The target was subunit B of the Na(+)-translocating NADH-quinone reductase from Gammaproteobacteria, or possibly one domain of it. The binder, a nanobody, addressed a site made mostly of strands and loops, with a mix of hydrophobic and polar side chains.

Target sequence: MTIKELKKTFKQSQIPVQLLSQEGDIYLCQVDGKHLLRNNDASPAIFHSIGEAKETLGHHIAPHLQLVYSEAYDEMFHPEDKNQ

Starting nanobody: EVQLVESGGRLVRTGGSLRLSCAASGSTSNILFEGWFRQAPGKEREVVALIVVEDGVAWHADFVKGRFTISRDNAKNTVYLQMNSLKPEDTAVYYCAAHYAPLLKQYWGQGTQVTVSS

Backbone model:
Amino acid sequence: MTIKELKKTFKQSQIPVQLLSQEGDIYLCQVDGKHLLRNNDASPAIFHSIGEAKETLGHHIAPHLQLVYSEAYDEMFHPEDKNQ
Amino acid sequence: EVQLVESGGRLVRTGGSLRLSCAASGSTSNILFEGWFRQAPGKEREVVALIVVEDGVAWHADFVKGRFTISRDNAKNTVYLQMNSLKPEDTAVYYCAAHYAPLLKQYWGQGTQVTVSS
């Protein structure tokens, strides 16, 4: 799915848009749990920061990005296990 | 479930060329993207190039554009990195990676050392 297609689809239905931190100092975007996001030229869409992803996707989509972390990192910083 | 094996890393002189290979085996049908990453000593791993498995469309980082080319042979489940005009700053361990949906899990090879002498 390209960024253009995502923007069009998101106007009709607010489908899940997940920004996924990966090793190699990159973020990938997964749409509707199925598709990796592509640039409009069909090349892989790669972001080097959350800010870059928000700027590229625009103000309609950016507030709805779901940030996904690794399970090992999430377990180490899970708030309900730590704070009394 | 996927095994990635890199090969082709060696010592080369500045201005030289080298081709890296990454053979994938196991459950390869669910791979969406493959790519090359590198890690120099004391630095974080960084993306070099990615390729979409379905249609062969590639992306290259700006620091290698015009010098490195990613390609894929679908029949062999093998991805290549052609490296031209090598510089000492290209010295690193080069890793092949595969990216799966829907978990977006990265699978990594063991790495192949590329050393570029002045």
């Amino acid at each position: 799915m390209t960024i253009k297609e995502l923007k069009k689809t998101f106007k009709q239905s607010q489908i899940p848009v997940q920004l996924l931190s990966q090793e190699g100092d990159i973020y990938l975007c997964q749409v509707d749990g199925k598709h990796l996001l592509r640039n409009n030229d069909a090349s892989p869409a790669i972001f080097h920061s959350i800010g870059e992803a928000k700027e590229t996707l625009g103000h309609h989509i950016a507030p709805h990005l779901q940030l996904v972390y690794s399970e090992a990192y999430d377990e180490m910083f899970h708030p309900e296990d730590k704070n009394q | 479930e996927v095994q990635l094996v890199e090969s082709g890393g060696r010592l080369v002189r500045t201005g030289g060329s080298l081709r890296l290979s990454c053979a994938a085996s196991g459950s390869t049908s669910n791979i969406l993207f493959e790519g090359w990453f590198r890690q120099a000593p004391g630095k974080e791993r960084e993306v070099v190039a990615l390729i979409v498995v379905e249609d062969g469309v590639a992306w290259h980082a700006d620091f290698v554009k015009g010098r490195f080319t990613i390609s894929r042979d679908n029949a062999k489940n093998t991805v290549y990195l052609q490296m031209n005009s090598l510089k000492p700053e290209d010295t690193a361990v080069y890793y092949c990676a595969a990216h799966y949906a829907p978990l977006l899990k990265q699978y990594w090879g063991q790495g192949t050392q590329v050393t570029v002498s002045s």

Every structure here, and every gain, loss or lack of change in binding, was a computational estimate rather than a measurement. Residues are numbered sequentially along each chain, not by an antibody scheme. All replacements were made in the nanobody, each time on the best design so far.

## Design 1: Leu50→Trp

Leu50, in CDR2, rested against target Pro44 and Ile46. Replacing it with tryptophan was predicted to impair binding, so the starting design stayed. No reliable bound arrangement emerged, leaving only the guess that the double ring was too bulky here.

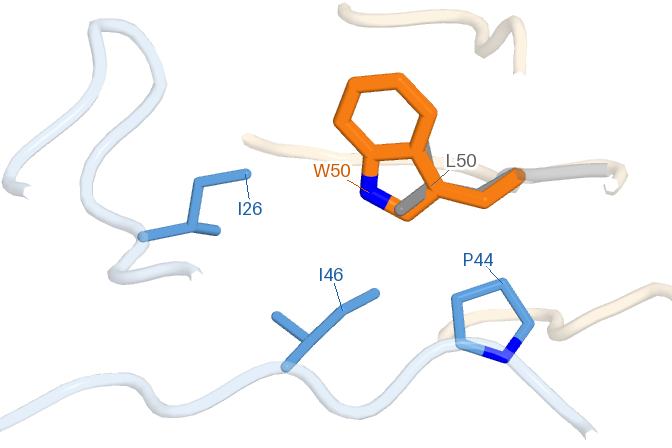
Leu50→Trp laid onto the earlier pose near target Ile26, Pro44 and Ile46, with the old side chain gray, the new one orange and target residues blue. Only one of the repeated predictions is pictured each time, with dashes for its possible hydrogen bonds; a bond that most other predictions lack is treated as absent in the text.

## Design 2: His99→Tyr

In CDR3, His99 lay against target Leu28. Tyrosine was predicted to improve binding and was carried forward. The new ring met target Leu20, while nanobody Leu32 gained target His35 and nanobody Leu104 traded target Gln30 for Val68. A larger aromatic ring probably suited this leucine-rich surface better.

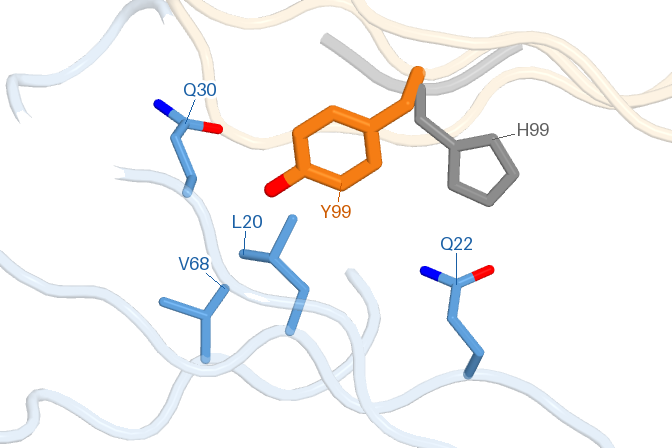
His99→Tyr near target Leu20, Gln22, Gln30 and Val68, with the old binder laid onto the new pose.

## Design 3: Ala101→His

Ala101 of CDR3 only grazed target Gln30 and Gly33. With histidine there, predicted binding was about the same, and alanine stayed. His101 reached target Lys34 and nanobody Gln106 hydrogen-bonded to the backbone of target Glu23, but nanobody Leu32 lost target His35. The gains and losses may have cancelled.

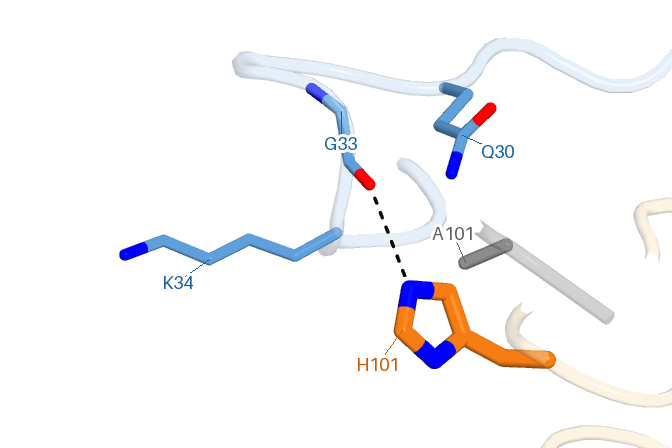
Ala101→His beside target Gln30, Gly33 and Lys34.

## Design 4: Glu54→Tyr and Val57→Trp

Two CDR2 residues became aromatic. Both had made only light contact, Glu54 with target His35 and Arg38, and Val57 with target Arg38 and Ala42 through Pro44. The pair was predicted to impair binding severely and was dropped. The nanobody could not be placed with confidence. Added bulk or the loss of a negative charge near Arg38 could have been responsible.

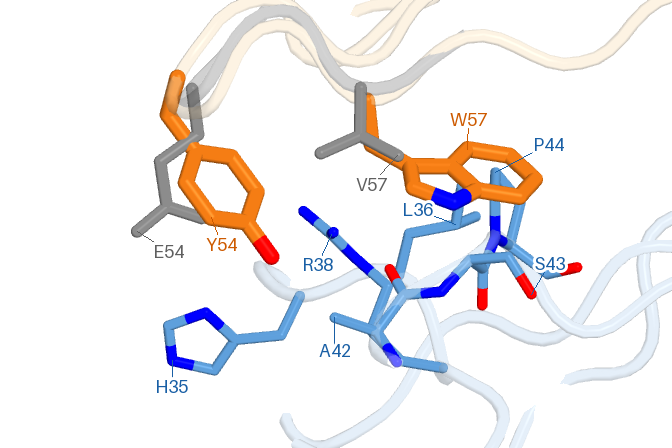
Glu54→Tyr and Val57→Trp laid onto the earlier pose, near target His35, Arg38, Ser43 and Pro44.

## Design 5: Ile31→Val and Leu32→Asp

In CDR1, Ile31 had no lasting contact with the target, whereas Leu32 leaned on target Gln30, His35 and Leu36. Together, the replacements were predicted to improve binding, and both were kept.

Val31 also lacked a steady partner. Asp32 still touched target Leu36 and now hydrogen-bonded to its backbone. Nanobody Ala101 gained a backbone hydrogen bond to target Gln30, although nanobody Leu104 lost target Val68. The new bonds plausibly anchored both loops, but this design alone could not separate the two replacements.

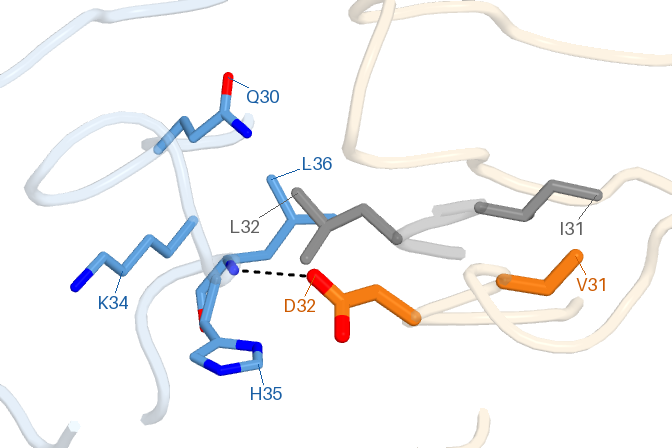
Ile31→Val and Leu32→Asp with target Gln30, Lys34, His35 and Leu36.

## Design 6: Ala101→Ser

Ala101, with its backbone hydrogen bond to target Gln30, was next replaced by serine. This left predicted binding essentially unchanged and was not adopted. Ser101 bonded to the backbone of target Lys34 instead, apparently an even trade.

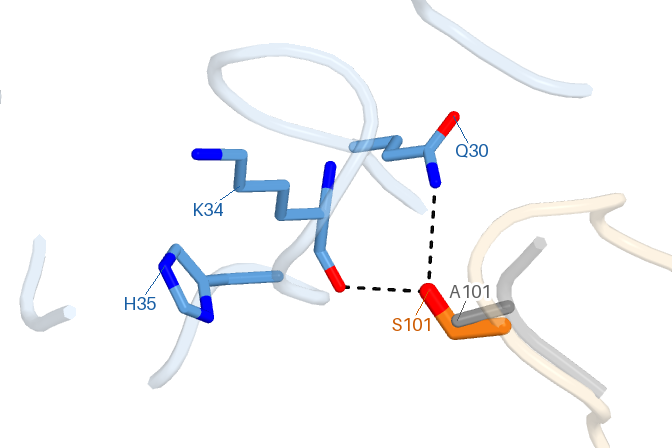
Ala101→Ser near target Gln30, Lys34 and His35.

## Design 7: Asp32→Asn and Val57→Trp

Asp32 held the backbone of target Leu36, and Val57 sat against target Ala42 and Ser43. Changing both was predicted to impair binding greatly, and neither replacement survived.

The nanobody shifted on the target. Asn32 bonded to target Gln30 instead of Leu36, and Trp57 spread over target Ser43, Pro44 and Ile46. Nanobody Phe33 and Val52 both lost target Arg38, and Phe33 also left Pro44. Either the lost backbone bond or the large ring might have unsettled the fit.

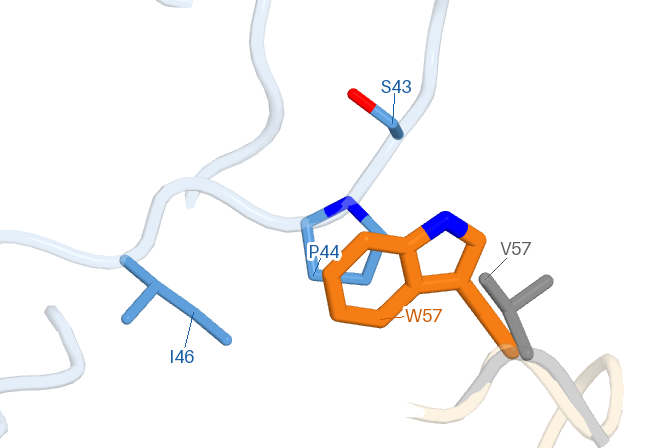
Val57→Trp near target Ser43, Pro44 and Ile46, with the old binder laid onto the new pose.

## Design 8: Phe33→Tyr

Phe33 of CDR1 nestled among target Leu36, Arg38 and Pro44. Adding a hydroxyl was predicted to impair binding, so phenylalanine remained. Tyr33 kept Leu36 and Pro44, reached target Leu28 and hydrogen-bonded to the backbone of target Leu37, but lost Arg38. Burying a polar group may have cost more than the new bond repaid.

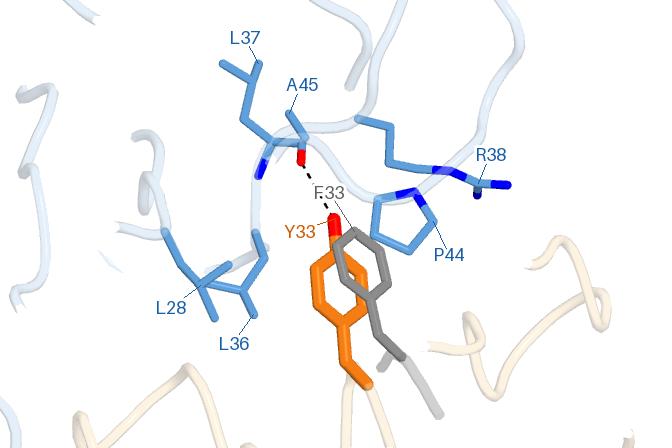
Phe33→Tyr among target Leu28, Leu36, Leu37, Arg38 and Pro44.

## Design 9: Asp32→Leu

Asp32, which touched target Leu36 and bonded to its backbone, reverted to leucine while nanobody Val31 stayed. The reversal was predicted to impair binding sharply and was rejected. Leu32 merely brushed target Lys34 and Leu36, nanobody Phe33 lost target Arg38, and nanobody Ala101 lost its bond to target Gln30. This isolated the value of aspartate, which likely steadied neighbouring contacts through its hold on the target backbone.

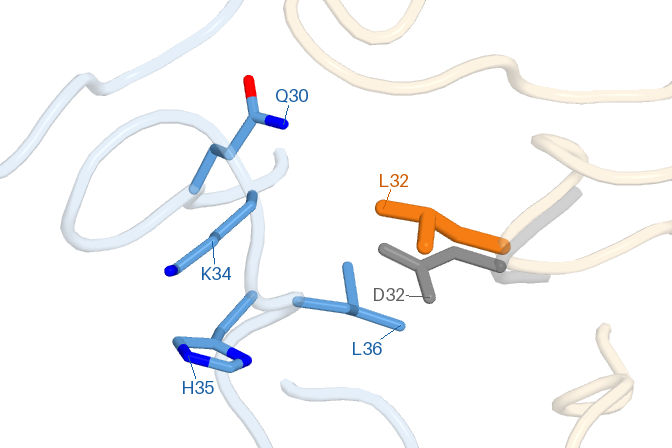
Asp32→Leu beside target Gln30, Lys34, His35 and Leu36.

## Design 10: Leu50→Val

Leu50, still against target Pro44 and Ile46, was shortened to valine. Predicted binding hardly moved, and leucine was retained. Val50 reached the same two residues, suggesting that a smaller hydrophobic side chain was enough for this patch.

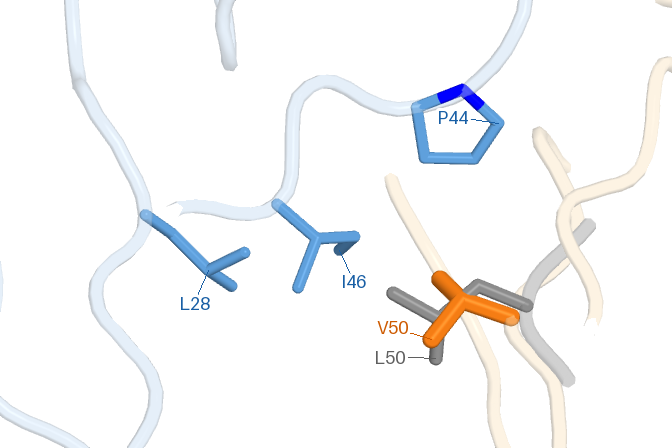
Leu50→Val with target Leu28, Pro44 and Ile46.

## Design 11: Leu50→Tyr and Val52→Met

These CDR2 residues shared target Pro44, with Leu50 also touching target Ile46 and Val52 touching target Arg38. The double replacement was predicted to impair binding heavily and was discarded. It yielded no dependable model of the complex. Crowding around Pro44 was a possible cause, though neither replacement could be singled out.

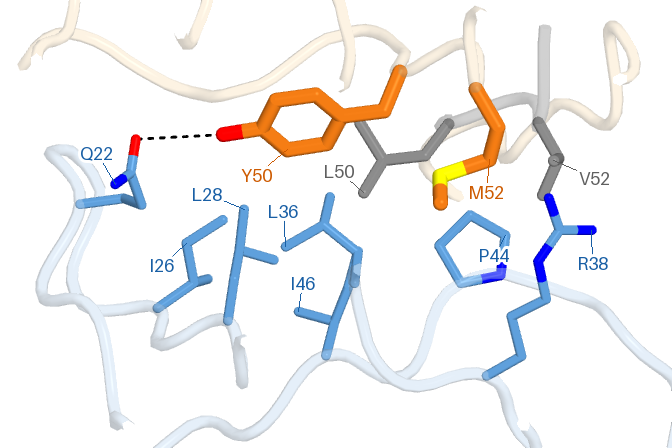
Leu50→Tyr and Val52→Met near target Gln22, Leu28, Arg38, Pro44 and Ile46.

## Design 12: Val52→Trp

Here Val52 alone, lying against target Arg38 and Pro44, became tryptophan. This was predicted to impair binding severely, and valine stayed. The bound position was too uncertain to read contacts from, but the large ring probably could not fit the space that valine occupied.

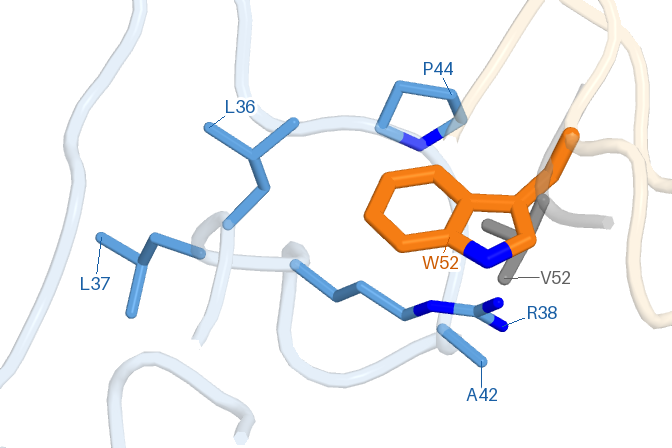
Val52→Trp near target Leu36, Arg38, Ala42 and Pro44.

## Design 13: Tyr100→Asp

Tyr100, in CDR3, made no consistent contact with the target. Aspartate in its place was predicted to improve binding, giving a new best design so far.

Asp100 had no steady partner either, but its neighbours gained some: Ala101 met target His35, and Pro102 met target Lys34. The effect was presumably indirect, through a change in loop shape or a more favorable charge in the vicinity of that lysine.

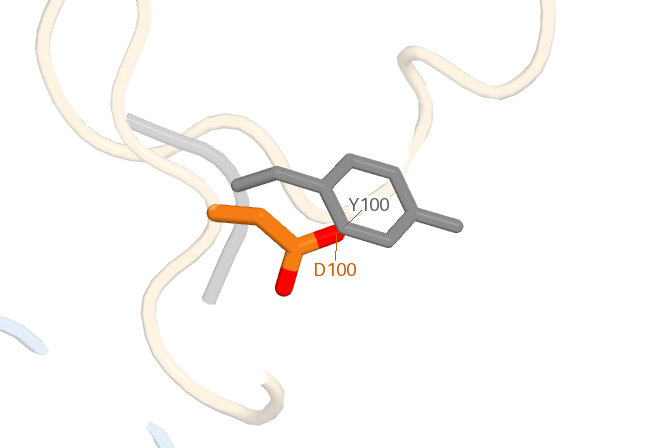
Tyr100→Asp, with no target residue close enough to be drawn.

## Design 14: Val52→Leu

Val52, the partner of target Arg38 and Pro44, grew by one carbon to leucine. The replacement was predicted to impair binding greatly and was not kept. Leu52 touched the same residues, but nanobody Phe33 exchanged target Arg38 for Leu28. The longer side chain may have nudged that ring aside, although the contacts only partly explained so large an effect.

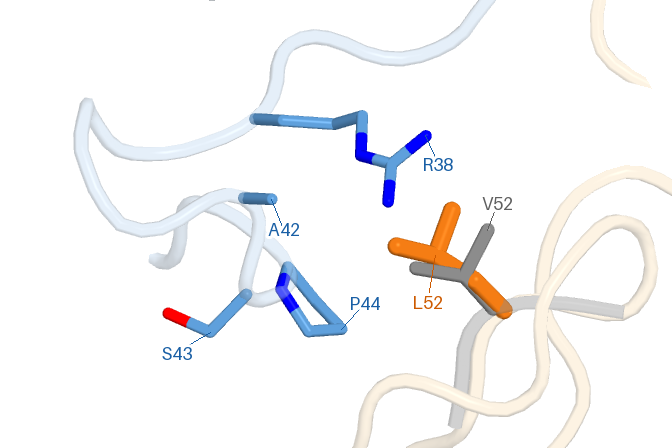
Val52→Leu beside target Arg38, Ala42, Ser43 and Pro44.

## Design 15: Phe33→Ile

The ring of Phe33 spanned target Leu36, Arg38 and Pro44. Isoleucine was predicted to impair binding, so the ring stayed. Ile33 held Leu36 and Pro44 but lost Arg38, as tyrosine had. The position seemed to need both the reach and the nonpolar character of phenylalanine.

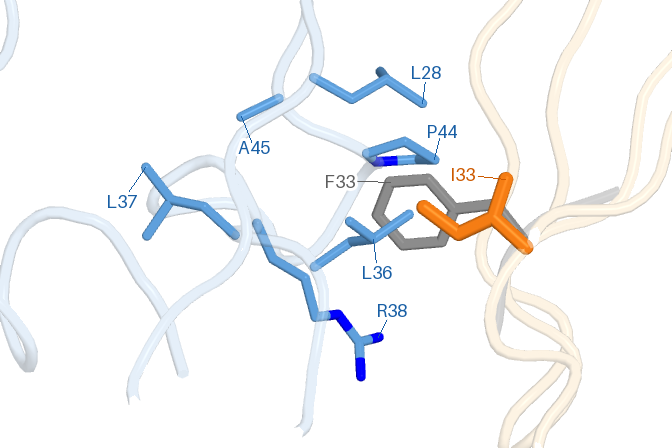
Phe33→Ile among target Leu28, Leu36, Arg38 and Pro44.

## Design 16: Leu50→Tyr

Leu50, on target Pro44 and Ile46, now became tyrosine with no accompanying change. Binding was predicted to stay about level, and the best design so far kept leucine.

Tyr50 preserved both contacts, added target Leu28 and hydrogen-bonded to target Gln22. Perhaps offsetting this, nanobody Tyr99 lost Gln22 and nanobody Phe37 lost target Ile26. Since tyrosine alone was tolerated, the trouble in design 11 likely came from Val52→Met or from the combination.

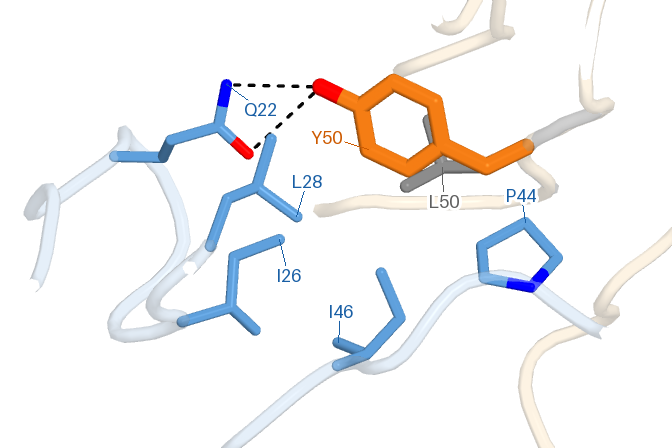
Leu50→Tyr near target Gln22, Ile26, Leu28, Pro44 and Ile46, with the old binder laid onto the new pose.

## Design 17: Val52→Ile and Leu104→Val

Val52 contacted target Arg38 and Pro44, while Leu104 of CDR3 covered target Leu20, Gln30 and Val68. The two replacements were predicted to impair binding and were set aside. Ile52 kept its partners, but nanobody Phe33 again swapped target Arg38 for Leu28, and the shorter Val104 lost Gln30. Either change could have contributed.

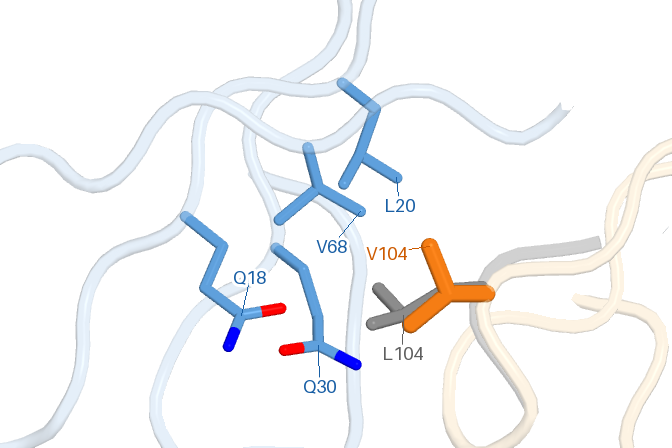
Leu104→Val near target Gln18, Leu20, Gln30 and Val68, with the old binder laid onto the new pose.

## Design 18: Gln106→Tyr

Gln106, in CDR3, only skimmed target Gln22 and Glu23. Tyrosine there was predicted to impair binding strongly, and glutamine remained. Tyr106 settled against target Gln22 and Leu28. These contacts did not explain the result, though the ring might have competed with nanobody Tyr99, which used the same two residues.

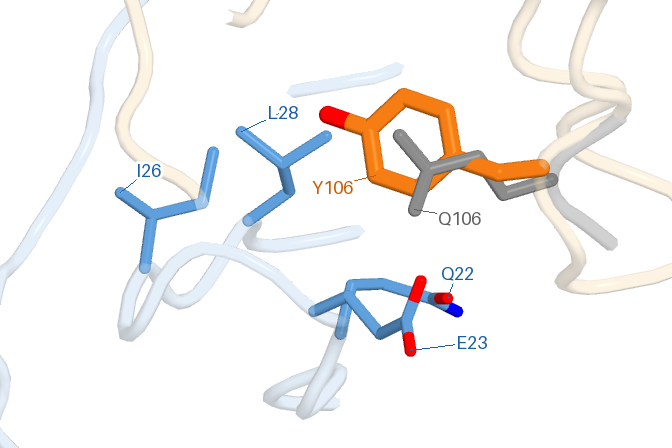
Gln106→Tyr with target Gln22, Glu23, Ile26 and Leu28.

## The final design and what the target favored

Design 13 was the best overall, and was predicted to improve binding greatly over the start. It carried Ile31→Val, Leu32→Asp, His99→Tyr and Tyr100→Asp.

Final nanobody: EVQLVESGGRLVRTGGSLRLSCAASGSTSNVDFEGWFRQAPGKEREVVALIVVEDGVAWHADFVKGRFTISRDNAKNTVYLQMNSLKPEDTAVYYCAAYDAPLLKQYWGQGTQVTVSS

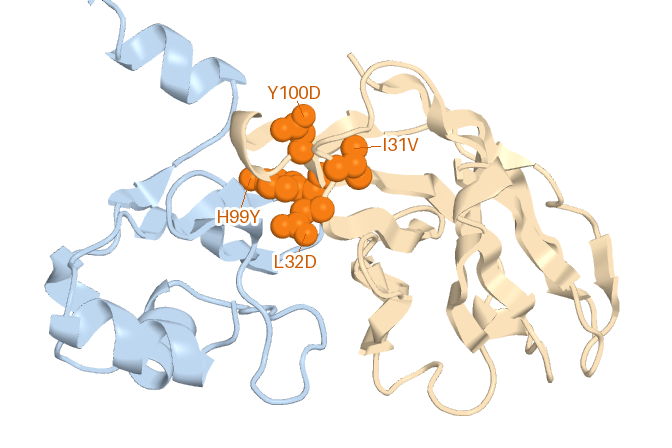
The final complex, with the target pale blue, the binder pale orange and side chains that differ from the start as orange spheres.

The predictions favored hydrophobic cover over two neighbouring target patches. In the confidently modelled final interface, nanobody Phe33, Leu50, Val52 and Trp59 surrounded target Pro44, while nanobody Tyr99 and Leu104 between them covered target Leu20, Leu28, Leu36 and Val68. Framework residues Phe37 and Val47 met target Ile26, and salt bridges joined nanobody Arg45 to target Glu23 and nanobody Asp55 to target Arg38, though those four nanobody positions were never varied.

The clearest predicted preferences were aspartate at 32 to hold the target backbone, phenylalanine at 33, compact valine at 52, tyrosine at 99 and aspartate at 100, even without a direct contact. Position 50 accepted leucine, valine or tyrosine, and 101 accepted alanine, serine or histidine. The predictions argued against enlarging Val52, placing tryptophan at 50 or tyrosine at 106, and, less certainly because it was never tried alone, placing tryptophan at 57.